Biochemist: The target is a glyoxalase family protein from Bacteroidota, possibly just one domain of it.

Target sequence: MQIKTLTPNLMVNNVAETIMYYNSILGFELVQTVPETPPYDWAMVSTDGLALMFQSVDSMKTEFKPLEQQATGGGLSFYLRVEGVEDLYEKLKGKVTVVNDLKESFYGMTEFSIQDLNGFVLTFAENLNPSVATESSKETEQN

Starting minibinder sequence: SPSPEEREARRQLIEAGMEAIEDWLDEEARKSGAHSHPEAVKHLSPKARKNFEQLIAVLEQLGPENGLSDEVADFADRVRHQ

Predicted starting complex, target first:
């Protein structure tokens, strides 16, 4: 057996709203929907090297009984390695719910975290200062 | 029923979606030499054209649900025909 890929399938309150959020705010490209015309039960979005799927609460809970008591957004978070994390933070702040402001971690990553419209936490991280990883990290100064 | 805060957030998302499509069409116009959004749309690859039409369909679902039916319809007409 060989696992070929992993694509997270997020349970979401409104598929169309989630498409628009990930496309217009986070820059993901819409790949496919089911059905082809609204209202949607499911969608896939992608960016270079990453795909995500969204499934409506009603559709997903019908398909997977263990999820019947789950709220959207809980139980996991996403850690996204990016290029240009400082520019991304400046672009997104004021447009999204920031849950951790941009900072340099003790392990040498420059990162920030947001919470999306469904409650999922995404952290965007870049390694800008590899030599700092051998010491306690300090808050990154903004340009 | 949604709160006033939730309704405002949904309106802002729809407006951000229209702005994002305009920004993308501005870049496509720069690449293709088009002088308008409708001209830029004509130059899209088949894949990009499908993505454009799907995003318009998303907005067309969201607009009526959030009291922006006319605004979305006017936007869709403008980027396709004007």
């Amino acid at each position: 057996m060989q696992i070929k890929t992993l694509t997270p399938n997020l349970m979401v309150n409104n598929v169309a709203e989630t498409i628009m959020y990930y496309n217009s705010i986070l820059g993901f490209e819409l790949v496919q929907t089911v059905p082809e015309t609204p209202p949607y039960d499911w969608a896939m979005v992608s960016t270079d090297g990453l795909a995500l799927m969204f499934q409506s609460v009603d559709s997903m809970k019908t398909e997977f009984k263990p999820l019947e008591q789950q709220a959207t957004g809980g139980g996991l978070s996403f850690y996204l390695r990016v290029e240009g994390v400082e520019d991304l933070y400046e672009k997104l702040k004021g447009k999204v719910t920031v849950v951790n402001d941009l900072k340099e971690s003790f392990y040498g990553m420059t990162e920030f975290s947001i919470q999306d419209l469904n409650g999922f936490v995404l952290t965007f991280a870049e390694n800008l200062n590899p030599s700092v990883a051998t010491e306690s990290s300090k808050e990154t100064e903004q340009n | 029923s949604p709160s006033p805060e939730e309704r405002e957030a949904r309106r802002q998302l729809i407006e951000a979606g229209m702005e994002a499509i305009e920004d993308w069409l501005d870049e496509e116009a720069r690449k293709s030499g088009a002088h308008s959004h409708p001209e830029a749309v004509k130059h899209l690859s088949p894949k990009a054209r499908k993505n454009f039409e799907q995003l318009i369909a998303v907005l067309e679902q969201l607009g009526p649900e959030n009291g922006l039916s006319d605004e979305v319809a006017d936007f869709a007409d403008r980027v396709r025909h004007q």

Every structure and binding outcome here comes from computation, with nothing measured.

The first design makes the binder substitutions S32R and Q61Y. Ser32 has no stable contact with the target, while Gln61, in helix 3, rests on target Pro38. What happens?

Structural biologist: Computed binding goes up, and this becomes the parent sequence. Tyr61 reaches target Ala16, Pro38 and Pro39, although binder Ala57 eases off Pro38. Arg32 finds no lasting partner, so the likely source of the gain is the aromatic ring, which suits proline surfaces.

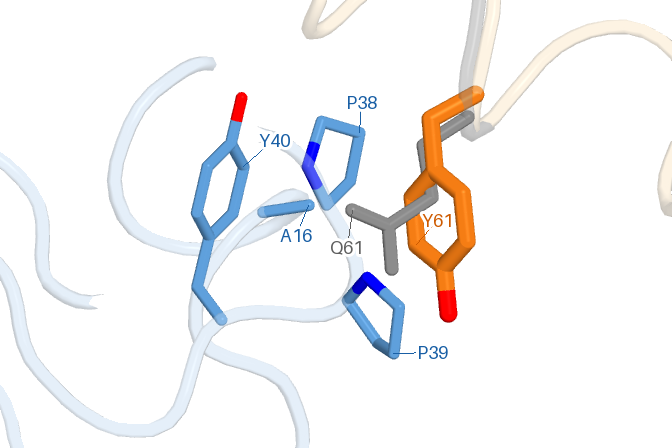
Q61Y near target Ala16, Pro38 and Pro39, with the old side chain gray, the new one orange and target residues blue. Only one of the repeated predictions is pictured each time, with dashes for its possible hydrogen bonds; the text goes by what most predictions agree on, which may be fewer bonds.

Biochemist: What about L13V with V58K? Leu13, in helix 1, touches target Glu17, Met20 and Tyr21. Val58, in helix 3, sits among target Ala16, Ile19, Met20 and Tyr40.

Structural biologist: Predicted affinity falls sharply, and no reliable binding arrangement emerges. A charged lysine probably fits that hydrophobic patch badly, though shortening Leu13 may contribute.

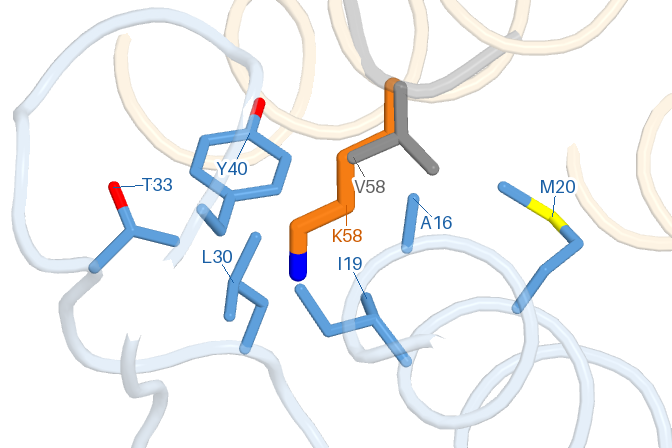
V58K laid onto the parent's pose, near target Ala16, Ile19, Met20 and Tyr40.

Biochemist: And A20V, N51L and Y61Q? Binder Ala20 lies against target Ser24, Asn51 hydrogen-bonds to target Glu29 and the Leu30 backbone, and Tyr61 covers target Ala16 and the two prolines.

Structural biologist: This is expected to be a much weaker binder, and its placement is uncertain. Leucine cannot make those hydrogen bonds, glutamine lacks the ring, and valine adds bulk; any of these could matter.

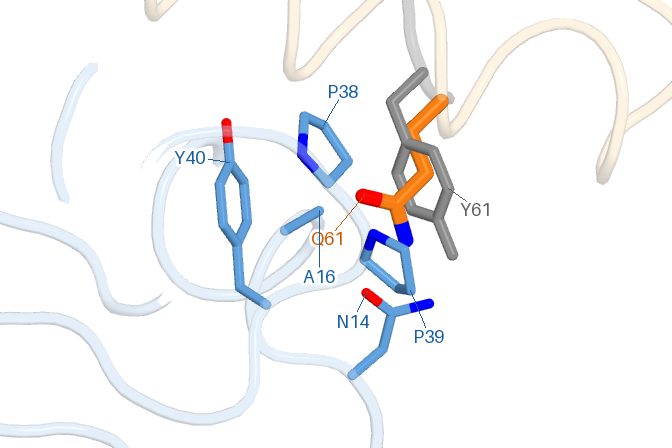
Y61Q near target Ala16, Pro38 and Pro39.

Biochemist: How do R10Y and A20E fare? In helix 1, Arg10 forms a salt bridge with target Glu17, and Ala20 touches target Ser24.

Structural biologist: Computed binding goes down steeply. Both new residues touch the same partners, but tyrosine cannot supply the salt bridge. That loss may be compounded by putting a larger, charged group against target Ser24.

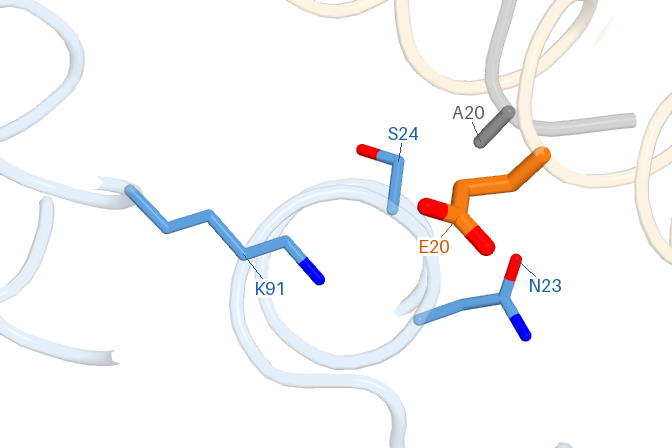
A20E near target Asn23, Ser24 and Lys91.

Biochemist: Take V58I with Y61Q. Val58 occupies the target's hydrophobic patch, with Tyr61 on the neighboring prolines.

Structural biologist: Predicted affinity falls. Ile58 keeps valine's four partners, but Gln61 only grazes the tyrosine's site, and binder Leu55 loses target Leu30. The missing ring is a plausible cause, although isoleucine may also disturb nearby packing.

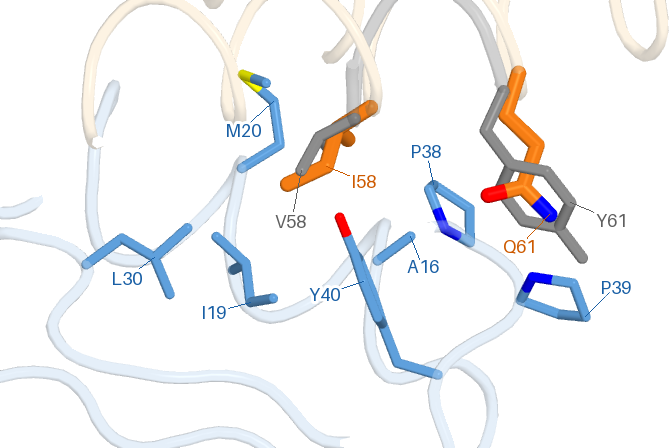
V58I and Y61Q near target Ala16, Met20, Pro38 and Tyr40.

Biochemist: What do A16L and L59S do? Binder Ala16 just brushes target Ser24, and Leu59 leans on target Met20.

Structural biologist: The design is expected to be a weaker binder. Leu16 adds little contact, and Ser59 hardly reaches target Met20. Binder Ile14 and Leu62 now meet that methionine, but apparently do not make up for the lost leucine.

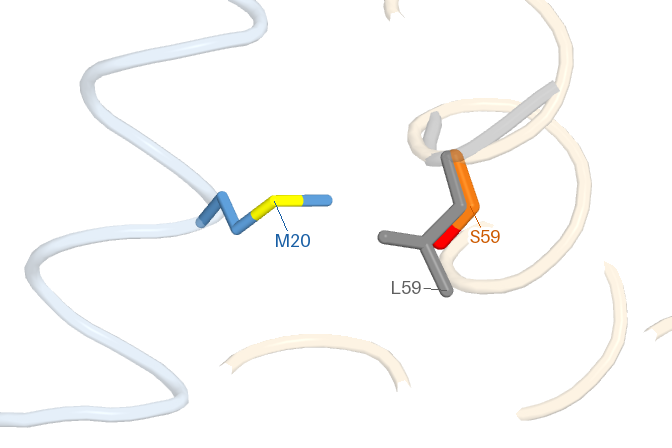
L59S beside target Met20.

Biochemist: Consider G17D and Q54I. Binder Gly17 makes only glancing contact with target Met20 and Ser24, while Gln54 rests on target Leu30.

Structural biologist: Predicted affinity falls a long way. Ile54 keeps its partner. Asp17 presses on target Met20 and Ser24, hydrogen-bonding to the serine, while binder Leu13 loses target Glu17. Shielding a carboxylate from water may cost more than that bond returns.

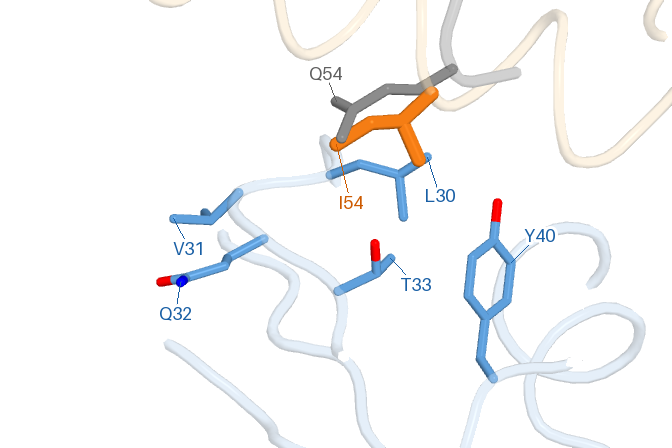
Q54I near target Leu30, Val31 and Gln32.

Biochemist: And G17Y with L62R? Gly17 skims the target helix, where Leu62 touches target Ala16 and Glu17.

Structural biologist: Computed binding goes down. Tyr17 contacts target Met20, Asn23 and Ser24, and Arg62 forms a salt bridge with target Glu17. However, binder Arg10, Gln54 and Leu55 each lose a packing contact, suggesting that the added bulk disturbs the fit.

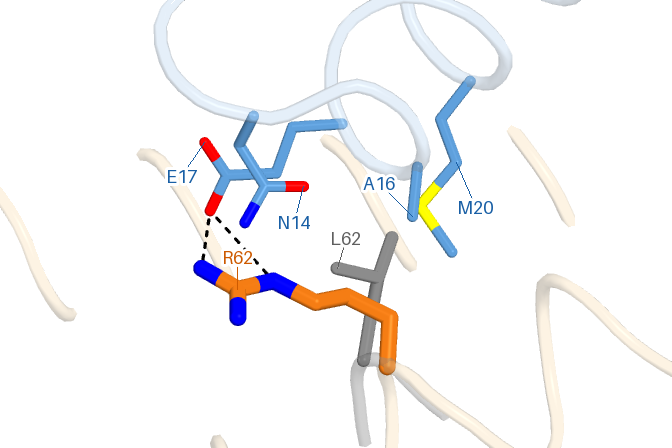
L62R near target Ala16, Glu17 and Met20.

Biochemist: What about Q12R and N51M? Gln12 has no consistent partner, and Asn51 makes its hydrogen bonds to Glu29 and Leu30 on a target strand.

Structural biologist: Predicted affinity rises, and both substitutions enter the parent sequence. Met51 trades those bonds for packing against the same two residues, while Arg12 makes no stable contact. The longer, flexible methionine may lie more comfortably along the strand, though its effect is not isolated.

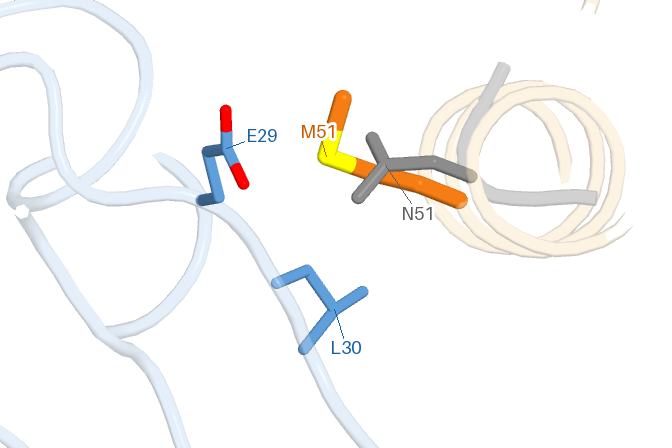
N51M beside target Glu29 and Leu30.

Biochemist: Now M51E, A57L and P64S, all in helix 3. Met51 lies on target Glu29 and Leu30, Ala57 grazes target Pro38 and Tyr40, and Pro64 has no stable contact.

Structural biologist: This is expected to be a stronger binder, and it becomes the parent sequence. Glu51 keeps the packing and hydrogen-bonds to the target Leu30 backbone, despite the like charge of Glu29 nearby. Leu57 only brushes the target loop, Ser64 stays unengaged, and Leu62 gains target Met20. The added contacts may explain the result, but no single substitution can take the credit.

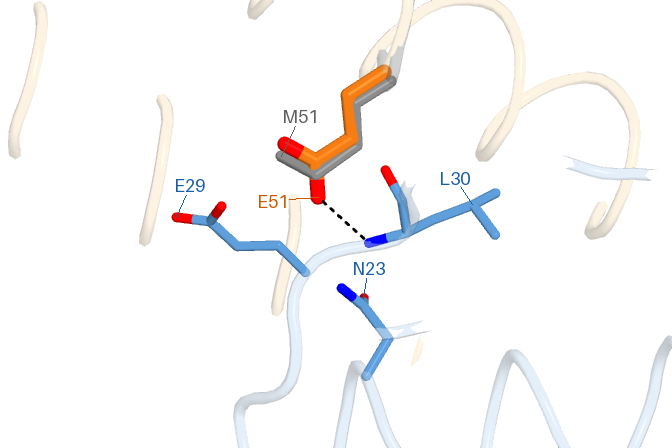
M51E near target Asn23, Glu29 and Leu30.

Biochemist: How about R10H, L13V and E51K? Arg10 pairs with target Glu17, Leu13 touches target Glu17, Met20 and Tyr21, and Glu51 contacts target Glu29 and Leu30.

Structural biologist: Computed binding goes down. His10 offers a hydrogen bond in place of the salt bridge, and Val13 keeps all three partners. Lys51 forms a salt bridge with target Glu29 but leaves Leu30, while Leu57 settles onto target Thr37 and Pro38. The new charge pair seemingly fails to cover the losses.

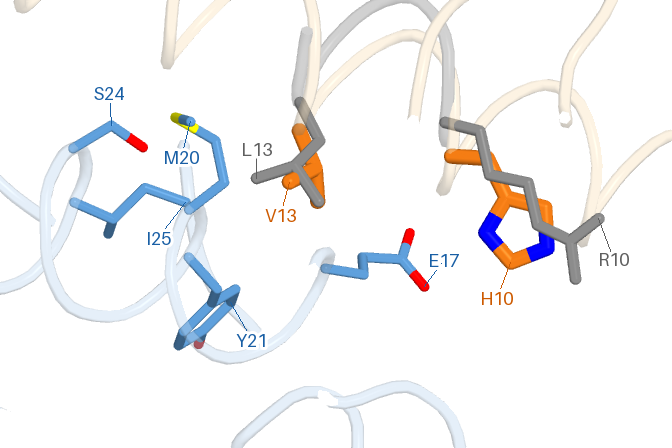
L13V and R10H near target Glu17, Met20 and Tyr21.

Biochemist: What follows from L13V, A20N and L55M? Leu13 has those same three partners, Ala20 meets target Ser24, and Leu55 touches target Asn23 and Leu30.

Structural biologist: Predicted affinity falls sharply. Asn20 hydrogen-bonds to target Asn23, and Met55 adds target Ile19 and Met20. Yet Val13 loses target Glu17, and Glu51 loses both its packing and its hydrogen bond with target Leu30. The longer side chains may nudge the binder away from the strand.

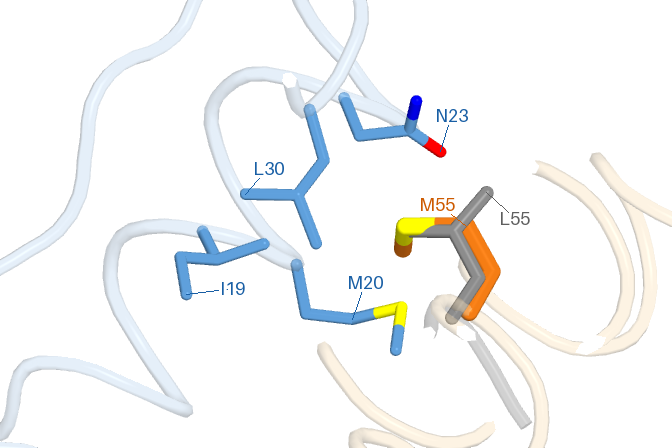
L55M near target Ile19, Met20, Asn23 and Leu30.

Biochemist: And E51Q with A76V? Glu51 sits on target Glu29 and Leu30, while Ala76, in helix 4, has no regular target contact.

Structural biologist: Computed binding is essentially unchanged, and the parent sequence stays. Gln51 still touches target Glu29 and bonds to the Leu30 backbone, and Val76 finds no partner. This suggests that position 51 does not need a negative charge.

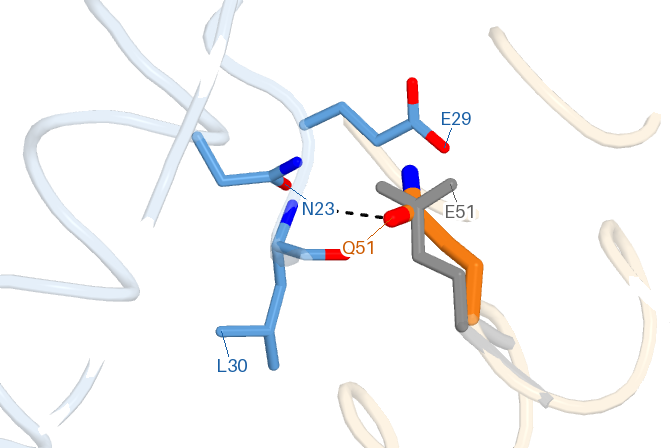
E51Q near target Asn23, Glu29 and Leu30.

Biochemist: Take V58A and L59G. Val58 sits in the hydrophobic patch, and both it and Leu59 touch target Met20.

Structural biologist: The design is expected to be a far weaker binder. Both small residues scarcely reach the target, the binder shifts, and Glu51 loses its hydrogen bond. Removing so much nonpolar surface probably hollows out the interface, and glycine may loosen the helix too.

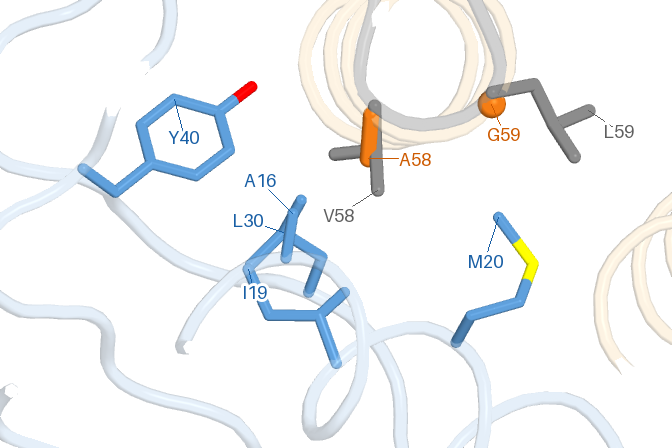
V58A and L59G near target Ala16, Met20 and Tyr40.

Biochemist: What of K50R, L55G and L57P? Lys50 has no lasting partner, Leu55 rests on target Asn23 and Leu30, and Leu57 skims the target loop around Pro38.

Structural biologist: Computed binding goes down drastically, leaving no dependable pose from which to read contacts. Glycine and proline both tend to destabilize helices, so helix 3 may be disrupted as well as stripped of Leu55's packing.

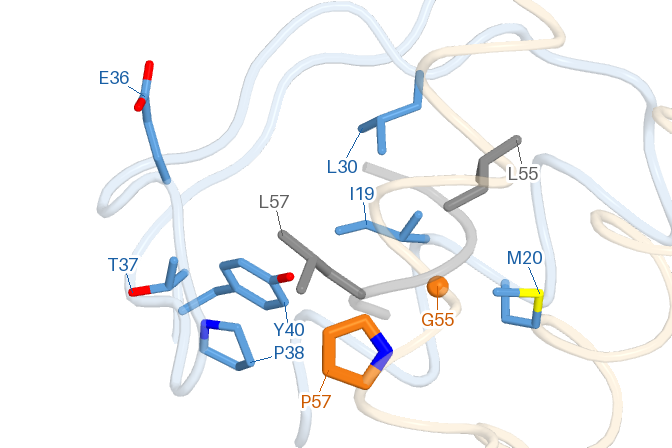
L55G and L57P laid onto the parent's pose, near target Leu30, Pro38 and Tyr40.

Biochemist: How do K50L, E51K and Q54L compare? Lys50 is unengaged, Glu51 touches target Glu29 and bonds to Leu30, and Gln54 lies on that same leucine.

Structural biologist: Predicted affinity falls. Leu50 makes no stable contact, and Leu54 keeps target Leu30. Lys51 again pairs with target Glu29 while giving up Leu30, which hints that contact with the leucine matters more than complementary charge.

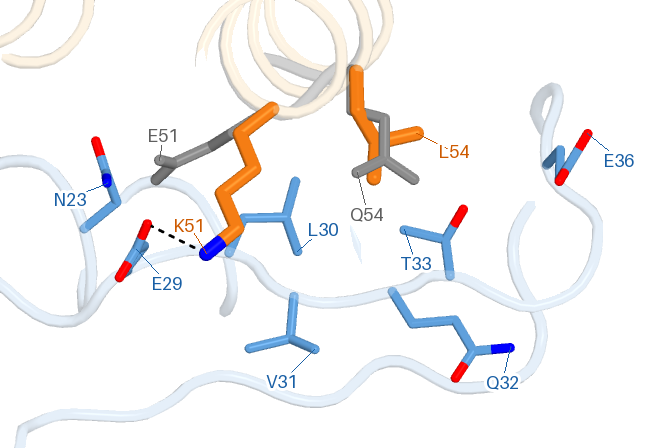
Q54L and E51K near target Glu29 and Leu30.

Biochemist: And L59E with Y61N? Leu59 contacts target Met20, and Tyr61 spans target Ala16, Pro38 and Pro39.

Structural biologist: This is expected to be a weaker binder. Glu59 still reaches target Met20, but Asn61 keeps only target Pro38. A charge beside methionine and reduced coverage of the loop could both contribute.

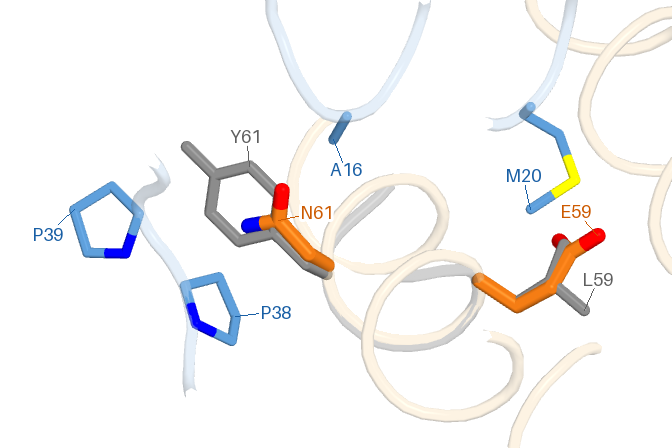
Y61N and L59E near target Ala16, Met20, Pro38 and Pro39.

Biochemist: What about G17F and E51N? Gly17 lightly touches target Met20 and Ser24, and Glu51 lies along target Glu29 and Leu30.

Structural biologist: Predicted affinity falls steeply. Phe17 contacts target Met20, Asn23 and Ser24. Binder Ile14 also gains that methionine, but Val58 and Leu59 lose it, and Asn51 only grazes target Leu30. The ring may wedge helix 3 away; asparagine does reach the strand in an earlier parent sequence.

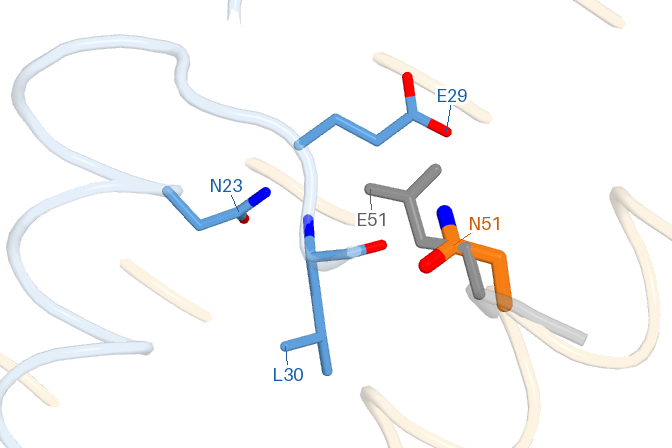
E51N near target Asn23, Glu29 and Leu30.

Biochemist: What do V58I and Y61Q do in this parent sequence? Val58 still occupies the target's hydrophobic patch, and Tyr61 covers target Ala16 and both prolines.

Structural biologist: Computed binding goes down, as before. Ile58 keeps its partners, Gln61 holds only target Pro38, and Leu55 again loses target Leu30. A new salt bridge from binder Lys50 to target Glu36 apparently cannot offset the lost packing.

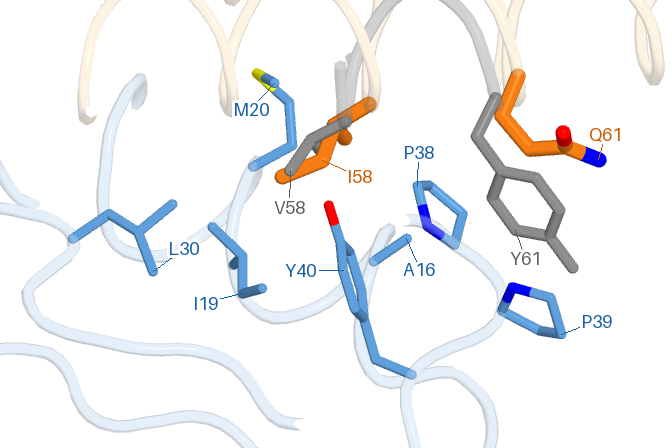
V58I and Y61Q near target Ala16, Leu30, Pro38 and Tyr40.

Biochemist: Which design comes out best overall?

Structural biologist: The one carrying Q12R, S32R, N51E, A57L, Q61Y and P64S. It is expected to be a much stronger binder than the starting design, and its interface is predicted with confidence.

Final sequence: SPSPEEREARRRLIEAGMEAIEDWLDEEARKRGAHSHPEAVKHLSPKARKEFEQLILVLEYLGSENGLSDEVADFADRVRHQ

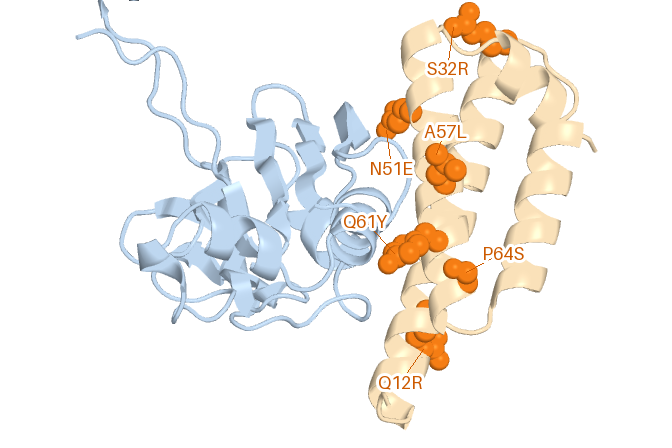
The whole final complex, with the target pale blue, the binder pale orange and side chains that differ from the start as orange spheres.

Biochemist: So what does this target want from a binder?

Structural biologist: The predictions favor a hydrophobic core around target Met20, built from binder Leu13, Val58, Leu59 and Leu62, with Gln54 and Leu55 on target Leu30. At the edges, they favor an aromatic ring at binder position 61 against the target's prolines, and Arg10 paired with target Glu17. Binder position 51 does best with a side chain that lies against target Glu29 while engaging Leu30, as glutamate, glutamine and methionine do.

The cautions are inferences, since the substitutions come in groups. The predictions favor keeping binder positions 17 and 20 small, and avoiding charged or very small residues at 58 and 59, lysine at 51, and glycine or proline in the middle of helix 3. An extra salt bridge or hydrogen bond does not appear to repay the loss of close packing.